Target, the sulfurtransferase complex subunit TusB from Gammaproteobacteria: MILHTVNKSPQNPALKTCLRVAAKDSAILLIEDGVYAALEGTELEGLRDHQVYALAPDVKARGILDKLSSQITLVDYAGFVVLTEQYDCVQSWY

Starting antibody Fv: VH: QVQLVQSGAEVKKPGSSVKVSCKASGGNFDDYAIHWVRQAPGQGLEWMGEIFPIIDKADYNQRFKGRVTITADESTSTAYMELSSLRSEDTAVYYCARSSLSSPFKRLDIWGQGTLVTVSS VL: DIVMTQTPLSLSVTPGQPASISCRSSQSFPGRPRLRHIHWYLQKPGQSPQLLIYELSNRASGVPDRFSGSGSGTDFTLKISRVEAEDVGVYYCMQSYRNPFTFGQGTKLEIK

Here is the predicted structure of the unmutated complex.
């Protein structure tokens, strides 16, 4: 089971490529500019089919207040560590 | 350690609004999500929504969309739930509960004492 | 919505006997990490709910080891190896995987 981290905005192909290959039992963690994919109205097909997390400090730093999709679970840095312990490996997409 | 203390019981008329407060002590309020859960007399538990104070974002159970507003004041470590257009079936005990952002699986590990809201003519 | 269905809704147990409460979800949770969104709460008479079992099988602080949780797929179980008088109350399973978060209907445990 893989935890995929994505740090690029949806305009970059990184998340789209990740979604194409991510297994059903994997998870996606949005960090840095990747948190923009969590915005309500982002039209990335397949995102809803996965467990998606976003790093709360990165969301706060970008001013994306109450525009986040309700499908996204927020975690802090300690929650990120917990996620890395629950999955067999971490795959970064940049 | 962490405690959630809620405002006192209220009696309301149909068509009015109620605002219940939930003050957190201990820990850092920005590390929490505060959830609201209600329980009608003799009934089970119903999740109403949550707020993430760190980014001032509330998520709602769609069943209550348009009638419920959840807010937070970081300076006082207090969350609020306001329910409008009250009906008799809104008579319930309203609980606040927290989950920590350090746990991605959202267990409700601390609960407030509950606030009885009675809606009657 | 993910519907959580508990059975039985009421349970009367002689002290010292085991008890088992079933909870079934209307949807599966793909991958074992997603099963960690299953939690159990106990509401003792006149009290707020309290966390009993979290993330499928972990006991909350202060919960005796006679309580255990397990499950897979859509079927989850709370077990009490030996019921004691202090165990009376209503037990709720909960999923926190999808909005809206939902609880089972509750199982009232009484001493016979």
């Amino acid at each position: 089971m893989i935890l995929h981290t994505v740090n690029k905005s949806p305009q970059n192909p990184a998340l789209k490529t990740c979604l194409r290959v991510a297994a059903k039992d994997s998870a996606i963690l949005l960090i840095e500019d990747g948190v923009y994919a969590a915005l309500e109205g982002t039209e990335l097909e397949g995102l809803r089919d996965h467990q998606v997390y976003a790093l709360a400090p990165d969301v706060k730093a970008r001013g994306i207040l109450d525009k986040l999709s309700s499908q996204i679970t927020l975690v802090d840095y300690a929650g990120f560590v917990v996620l890395t312990e629950q999955y067999d490996c971490v795959q970064s997409w940049y | 350690q962490v405690q959630l203390v809620q405002s006192g019981a209220e009696v309301k008329k149909p068509g009015s609004s109620v605002k219940v407060s939930c003050k957190a002590s201990g820990g850092n309020f920005d590390d929490y999500a505060i959830h609201w859960v209600r329980q009608a007399p003799g009934q089970g538990l119903e999740w109403m929504g949550e707020i993430f104070p760190i980014i001032d974002k509330a998520d709602y159970n769609q069943r209550f969309k348009g009638r419920v507003t959840i807010t937070a004041d970081e300076s006082t470590s207090t969350a609020y739930m306001e329910l409008s257009s009250l009906r008799s079936e809104d008579t319930a005990v309203y609980y606040c509960a927290r989950s920590s952002l350090s746990s991605p699986f959202k267990r409700l590990d601390i609960w407030g004492q509950g606030t009885l809201v009675t809606v009657s003519s | 919505d993910i519907v959580m269905t508990q059975t039985p809704l009421s349970l009367s147990v002689t002290p010292g006997q085991p008890a088992s409460i079933s909870c079934r979800s209307s949807q599966s949770f793909p991958g074992r990490p997603r099963l960690r969104h299953i939690h159990w709460y106990l509401q003792k008479p006149g009290q707020s709910p309290q966390l009993l079992i979290y993330e499928l099988s972990n006991r909350a602080s202060g919960v005796p080891d006679r309580f255990s949780g397990s499950g897979s797929g859509t079927d989850f179980t709370l077990k009490i190896s030996r019921v004691e008088a202090e165990d009376v109350g209503v037990y709720y399973c909960m999923q926190s995987y999808r909005n809206p978060f939902t609880f089972g209907q509750g199982t009232k445990l009484e001493i016979k």

The site centred on a target strand, T73 to V75, and the helices and loops around it. From the heavy chain (HC), CDR-H2 covered target A56, V59, K60 and L74, while CDR-H3 lay against the strand and reached the helix carrying V82, L83 and Q86. From the light chain (LC), CDR-L1 met target M1, Q86, Y87 and the K24 loop, and CDR-L3 met Q51 and Q71.

Binder residues are marked HC or LC, unmarked residues belong to the target, and numbering is sequential along each chain. Every structure and binding outcome here was computed rather than measured. Each round was compared with the parent, the best design up to that point.

Round 1 combined HC I55L with LC P33Q, and the predicted outcome for engagement of the target was a loss. In CDR-H2, leucine kept the isoleucine's contacts with V59, K60 and L74 and added L65. In CDR-L1, glutamine stayed against M1 and Y87 and also reached Q86, hydrogen bonding to its backbone. CDR-H3 gained contacts with A78 and V75, but HC F105 lost Q86. Neither mutation could be blamed alone, and both were dropped.

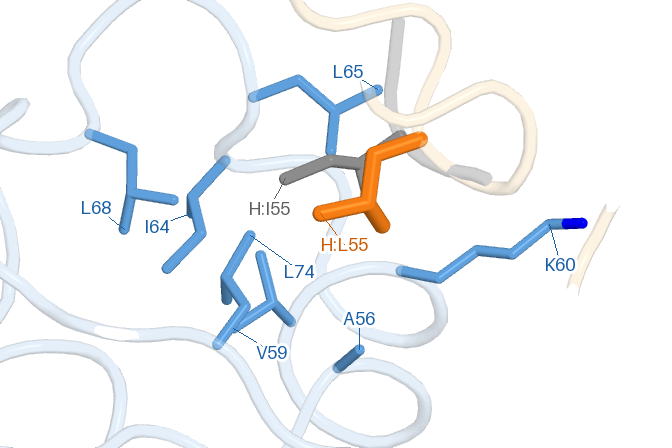
HC I55L near V59, K60, L65 and L74, with the old side chain in gray, the new one in orange and target residues in blue. Only one of the repeated predictions is pictured each time, with dashes for its possible hydrogen bonds; the discussion ignores those that don't recur across predictions.

With LC P30R in place in round 2, predicted binding fell. Proline and arginine alike only grazed K24 and D25, but nearby contacts shifted. LC P33 lost M1, LC R34 lost its hydrogen bond to the K24 backbone, and HC F105 lost Q86. These losses may have outweighed new contacts from HC I55 to L68 and from LC R32 to Y87.

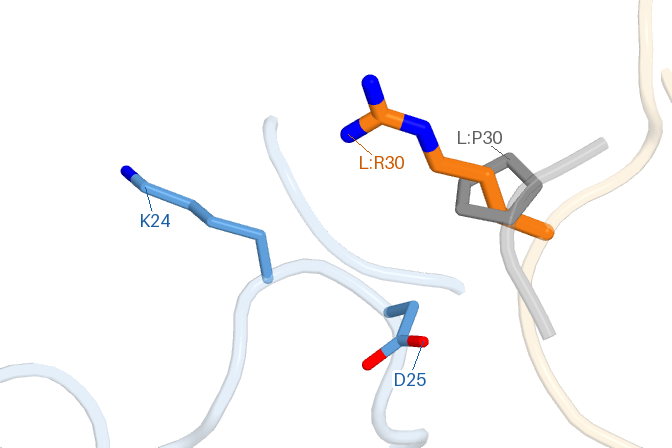
LC P30R beside target K24 and D25.

LC R32K, in round 3, was predicted to be binding-neutral. Both side chains were positively charged and made only glancing contact with M1, so the exchange probably had little to disturb. The parent was retained.

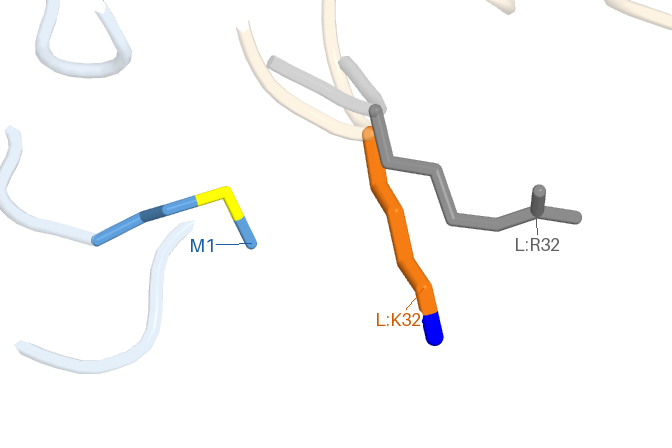
LC R32K beside target M1.

Scoring LC P33Y in round 4 suggested poorer binding in the model. Tyrosine kept the proline's contacts with M1 and Y87, added packing against Y53 and Q86, and hydrogen bonded to Y53. Those additions did not explain the loss. One possibility was that proline, whose ring restricts the backbone, helped hold CDR-L1 in a useful shape.

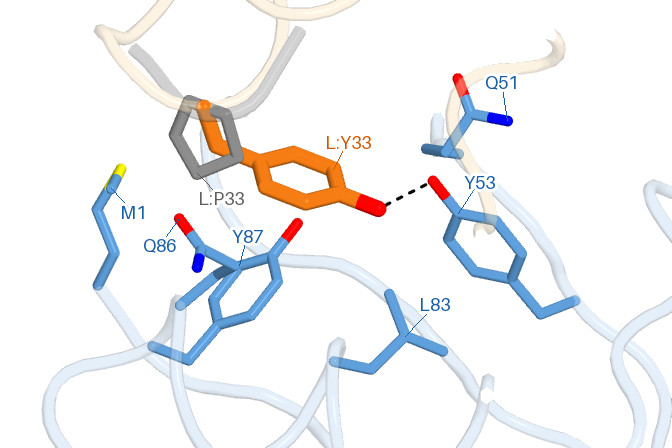
LC P33Y among target M1, Y53, Q86 and Y87.

Round 5 tried LC G31S, which was predicted to match the parent as a binder. Glycine had brushed D25, whereas serine rested against M1, and HC I55 picked up L68. The added contacts brought no evident benefit, and the starting design remained the parent.

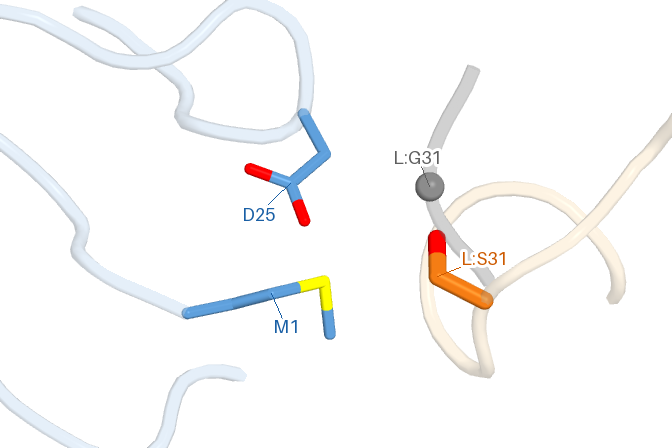
LC G31S with target M1 and D25.

Given HC P104L in round 6, the model expected greatly diminished binding. This CDR-H3 proline had nestled against Y53, V82 and L83, a hydrophobic patch where a strand met a helix. The leucine variant could not be placed reliably on the target, so its contacts were uncertain. Since leucine is also hydrophobic, the proline's compact shape or its hold on the backbone was probably what mattered.

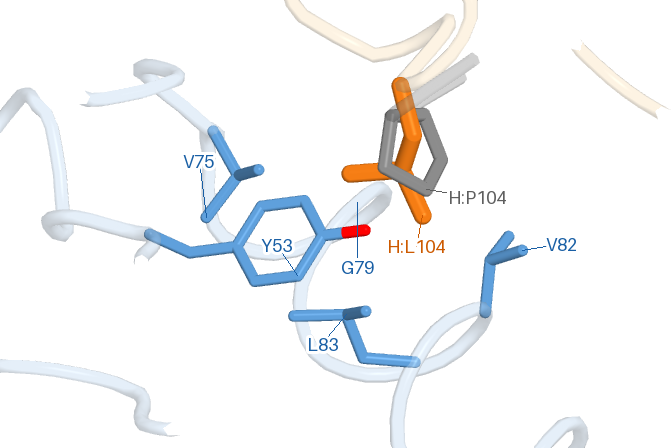
HC P104L with target Y53, V75, V82 and L83.

In round 7, the predicted outcome of HC K106R was an improvement, and this variant became the parent. Lysine and arginine both lay against T73 on the central strand. Arginine keeps the positive charge but spreads it over a broad, flat group. The contacts did not show why the exchange helped.

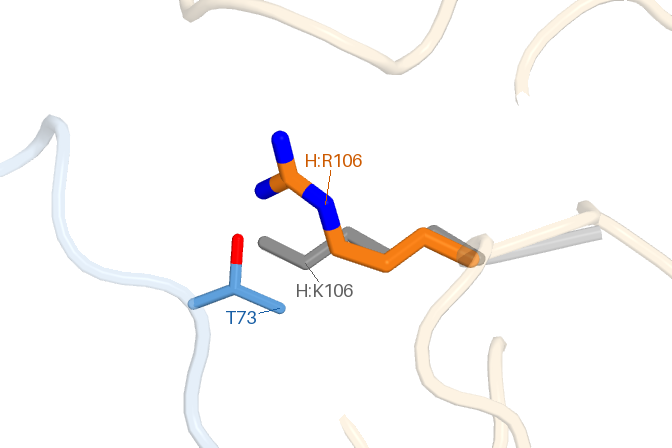
HC K106R beside target T73.

With LC R36G in place in round 8, predicted binding stayed level. Arginine had packed against Q86 and hydrogen bonded to it, while glycine made no lasting contact with the target. That interaction therefore appeared dispensable, although the mutation was not carried forward.

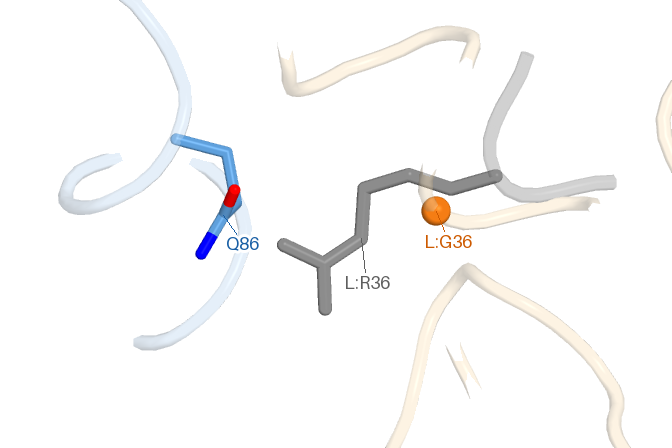
LC R36G beside target Q86.

Round 9 returned to LC P30R, now alongside HC R106, and it was computed to be binding-neutral. Proline rested on D25 in this parent, and arginine only skimmed M1 and D25. The earlier penalty did not recur, but arginine had helped in neither background, and proline stayed.

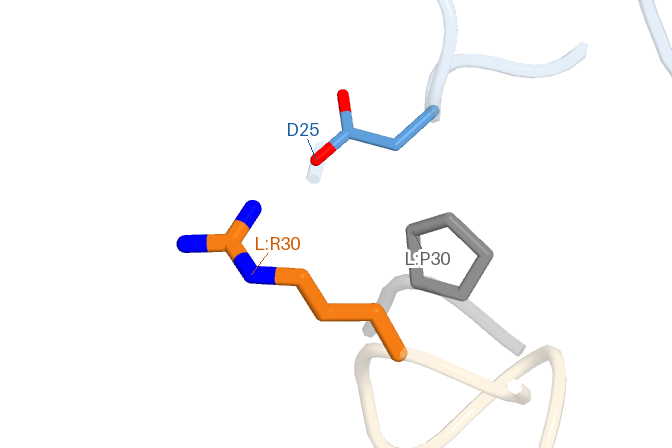
LC P30R near target D25, with the old binder laid onto the new pose.

Round 10 paired HC I54R with LC P33V, and scoring pointed to poorer predicted binding. The HC arginine kept K60 but lost the isoleucine's contact with A56, and neighbouring HC I55 lost V59. The LC valine held M1 and Y87 and added Q86, while LC R32 gained a salt bridge to D88 and a hydrogen bond to the Q86 backbone. Reduced hydrophobic packing, a positive charge beside K60 or removal of the proline could each have been responsible.

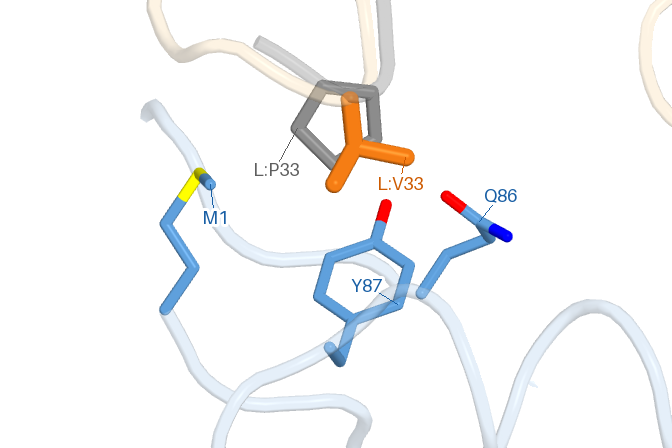
LC P33V among target M1, Q86 and Y87.

Round 11 introduced HC K57E and LC N99R, and the variant was expected to match the parent as a binder. Glutamate kept the lysine's packing against L68, hydrogen bonded to that residue's backbone and formed a salt bridge with K67, which HC A58 and HC D59 also engaged. In CDR-L3, arginine kept the asparagine's hydrogen bond to the S70 backbone and traded Q71 for the I72 backbone. The richer polar network gave no net gain, perhaps because such groups must shed water to pair. Neither mutation was kept.

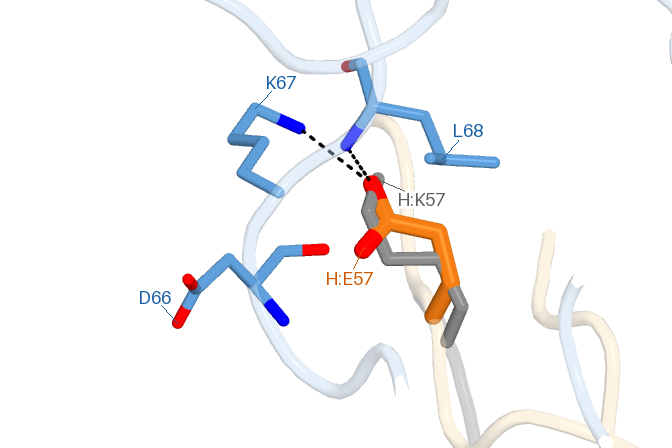
HC K57E beside target D66, K67 and L68.

Given HC L101H in round 12, the model expected much weaker binding. Histidine preserved the leucine's packing along L74, V75 and D76, and its backbone-to-backbone hydrogen bond with D76. Elsewhere, HC I55 exchanged K60 for L68, and HC D31 no longer sat close to the like-charged D76. These shifts hardly explained so large a loss. A flat, polar ring may simply have suited this largely hydrophobic stretch less well than leucine.

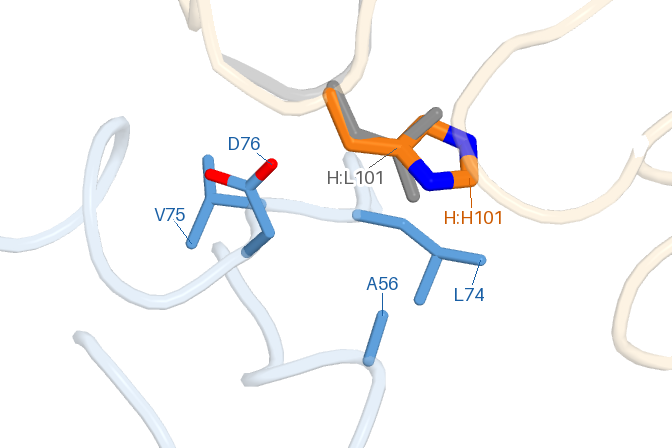
HC L101H with target A56, L74, V75 and D76.

In round 13, the predicted outcome of HC F52Y with LC R34E was an improvement, and both passed into the new parent. Tyrosine sat against L74 as phenylalanine had. The LC arginine had lain against D25 and hydrogen bonded to the backbone of K24, D25 and S26, whereas glutamate packed against Q51 and hydrogen bonded to Y87. The LC change was the more visible one, but neither mutation was tested alone, so the credit belonged to the pair.

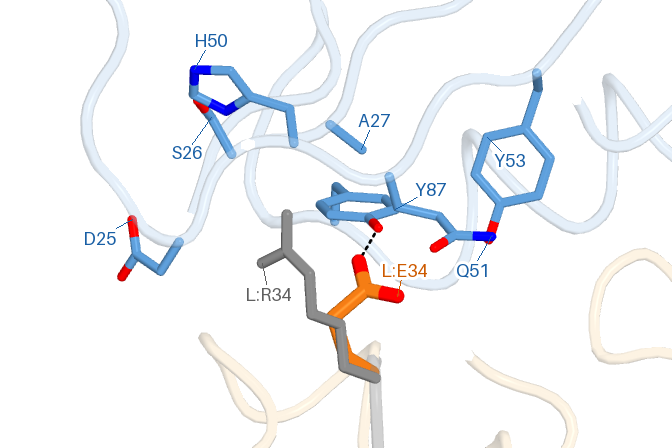
LC R34E among target D25, S26, Q51 and Y87.

With HC I55V in place in round 14, predicted binding rose, and the mutation was carried forward. Isoleucine had touched V59, K60, L65, L68 and L74, while valine kept only V59 and K60. HC K57, however, now packed against L74 and hydrogen bonded to the I72 backbone. Valine retains the branching next to the backbone with one carbon fewer, which may have let CDR-H2 settle more favourably against the target.

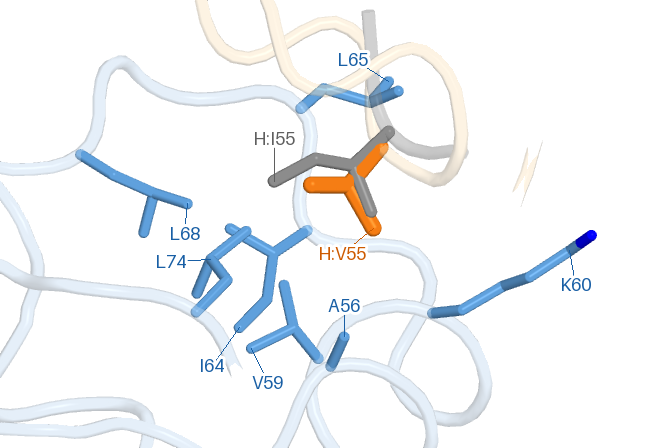
HC I55V among target V59, K60, L65, L68 and L74.

HC R106S, in round 15, was predicted to be binding-neutral, and the parent was retained. Serine scarcely reached T73, where arginine had packed. This argued against reading round 7 as a need for arginine or for that contact. Lysine may instead have been a poor fit, though the two comparisons used different parents.

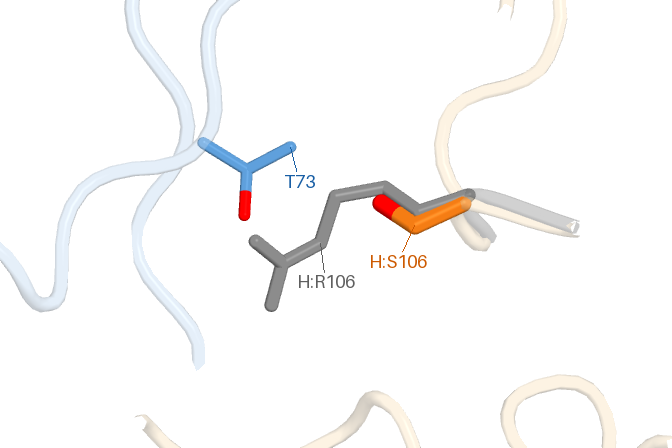
HC R106S beside target T73.

The best design overall came from round 14 and carried HC F52Y, HC I55V, HC K106R and LC R34E. It was predicted to bind far better than the starting design, and its interface was modelled with confidence.

Final design: VH: QVQLVQSGAEVKKPGSSVKVSCKASGGNFDDYAIHWVRQAPGQGLEWMGEIYPIVDKADYNQRFKGRVTITADESTSTAYMELSSLRSEDTAVYYCARSSLSSPFRRLDIWGQGTLVTVSS VL: DIVMTQTPLSLSVTPGQPASISCRSSQSFPGRPELRHIHWYLQKPGQSPQLLIYELSNRASGVPDRFSGSGSGTDFTLKISRVEAEDVGVYYCMQSYRNPFTFGQGTKLEIK

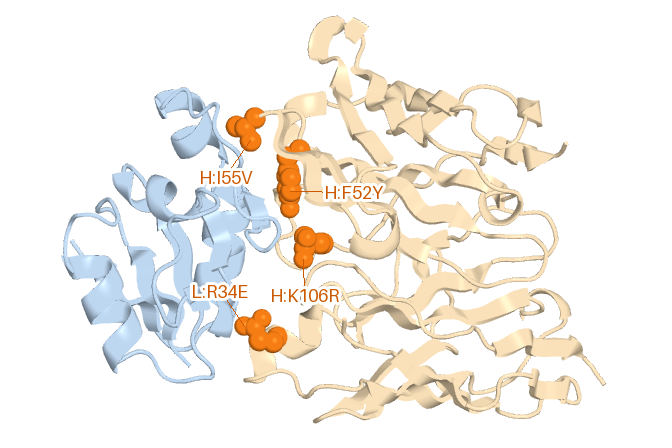
The whole final complex, with the target in pale blue, the binder in pale orange and the side chains that differ from the start as orange spheres.

The predictions most strongly favoured two nonpolar residues in CDR-H3: leucine at HC 101, lying along L74 to D76 with a backbone hydrogen bond, and proline at HC 104, against Y53, V82 and L83. In CDR-H2 they favoured a compact valine at HC 55, against V59 and K60. The best design also had an aromatic ring at HC 52 over L74, isoleucine at HC 54 against A56 and K60, and HC K57 reaching the target backbone. Tyrosine at HC 52 and glutamate at LC 34 were supported as a pair. At HC 106, arginine was preferred to lysine, though serine did about as well as arginine.

The changes most clearly disfavoured were histidine at HC 101 and leucine at HC 104. Proline at LC 33, against M1 and Y87, also looked worth keeping: every variant that replaced it fared worse, although only tyrosine was tested alone. LC 31, LC 32 and LC 36 tolerated the substitutions tried, while arginine at LC 30 offered nothing. Extra contacts were a poor guide on this target, since larger side chains and new polar bonds often left predicted binding level or lower.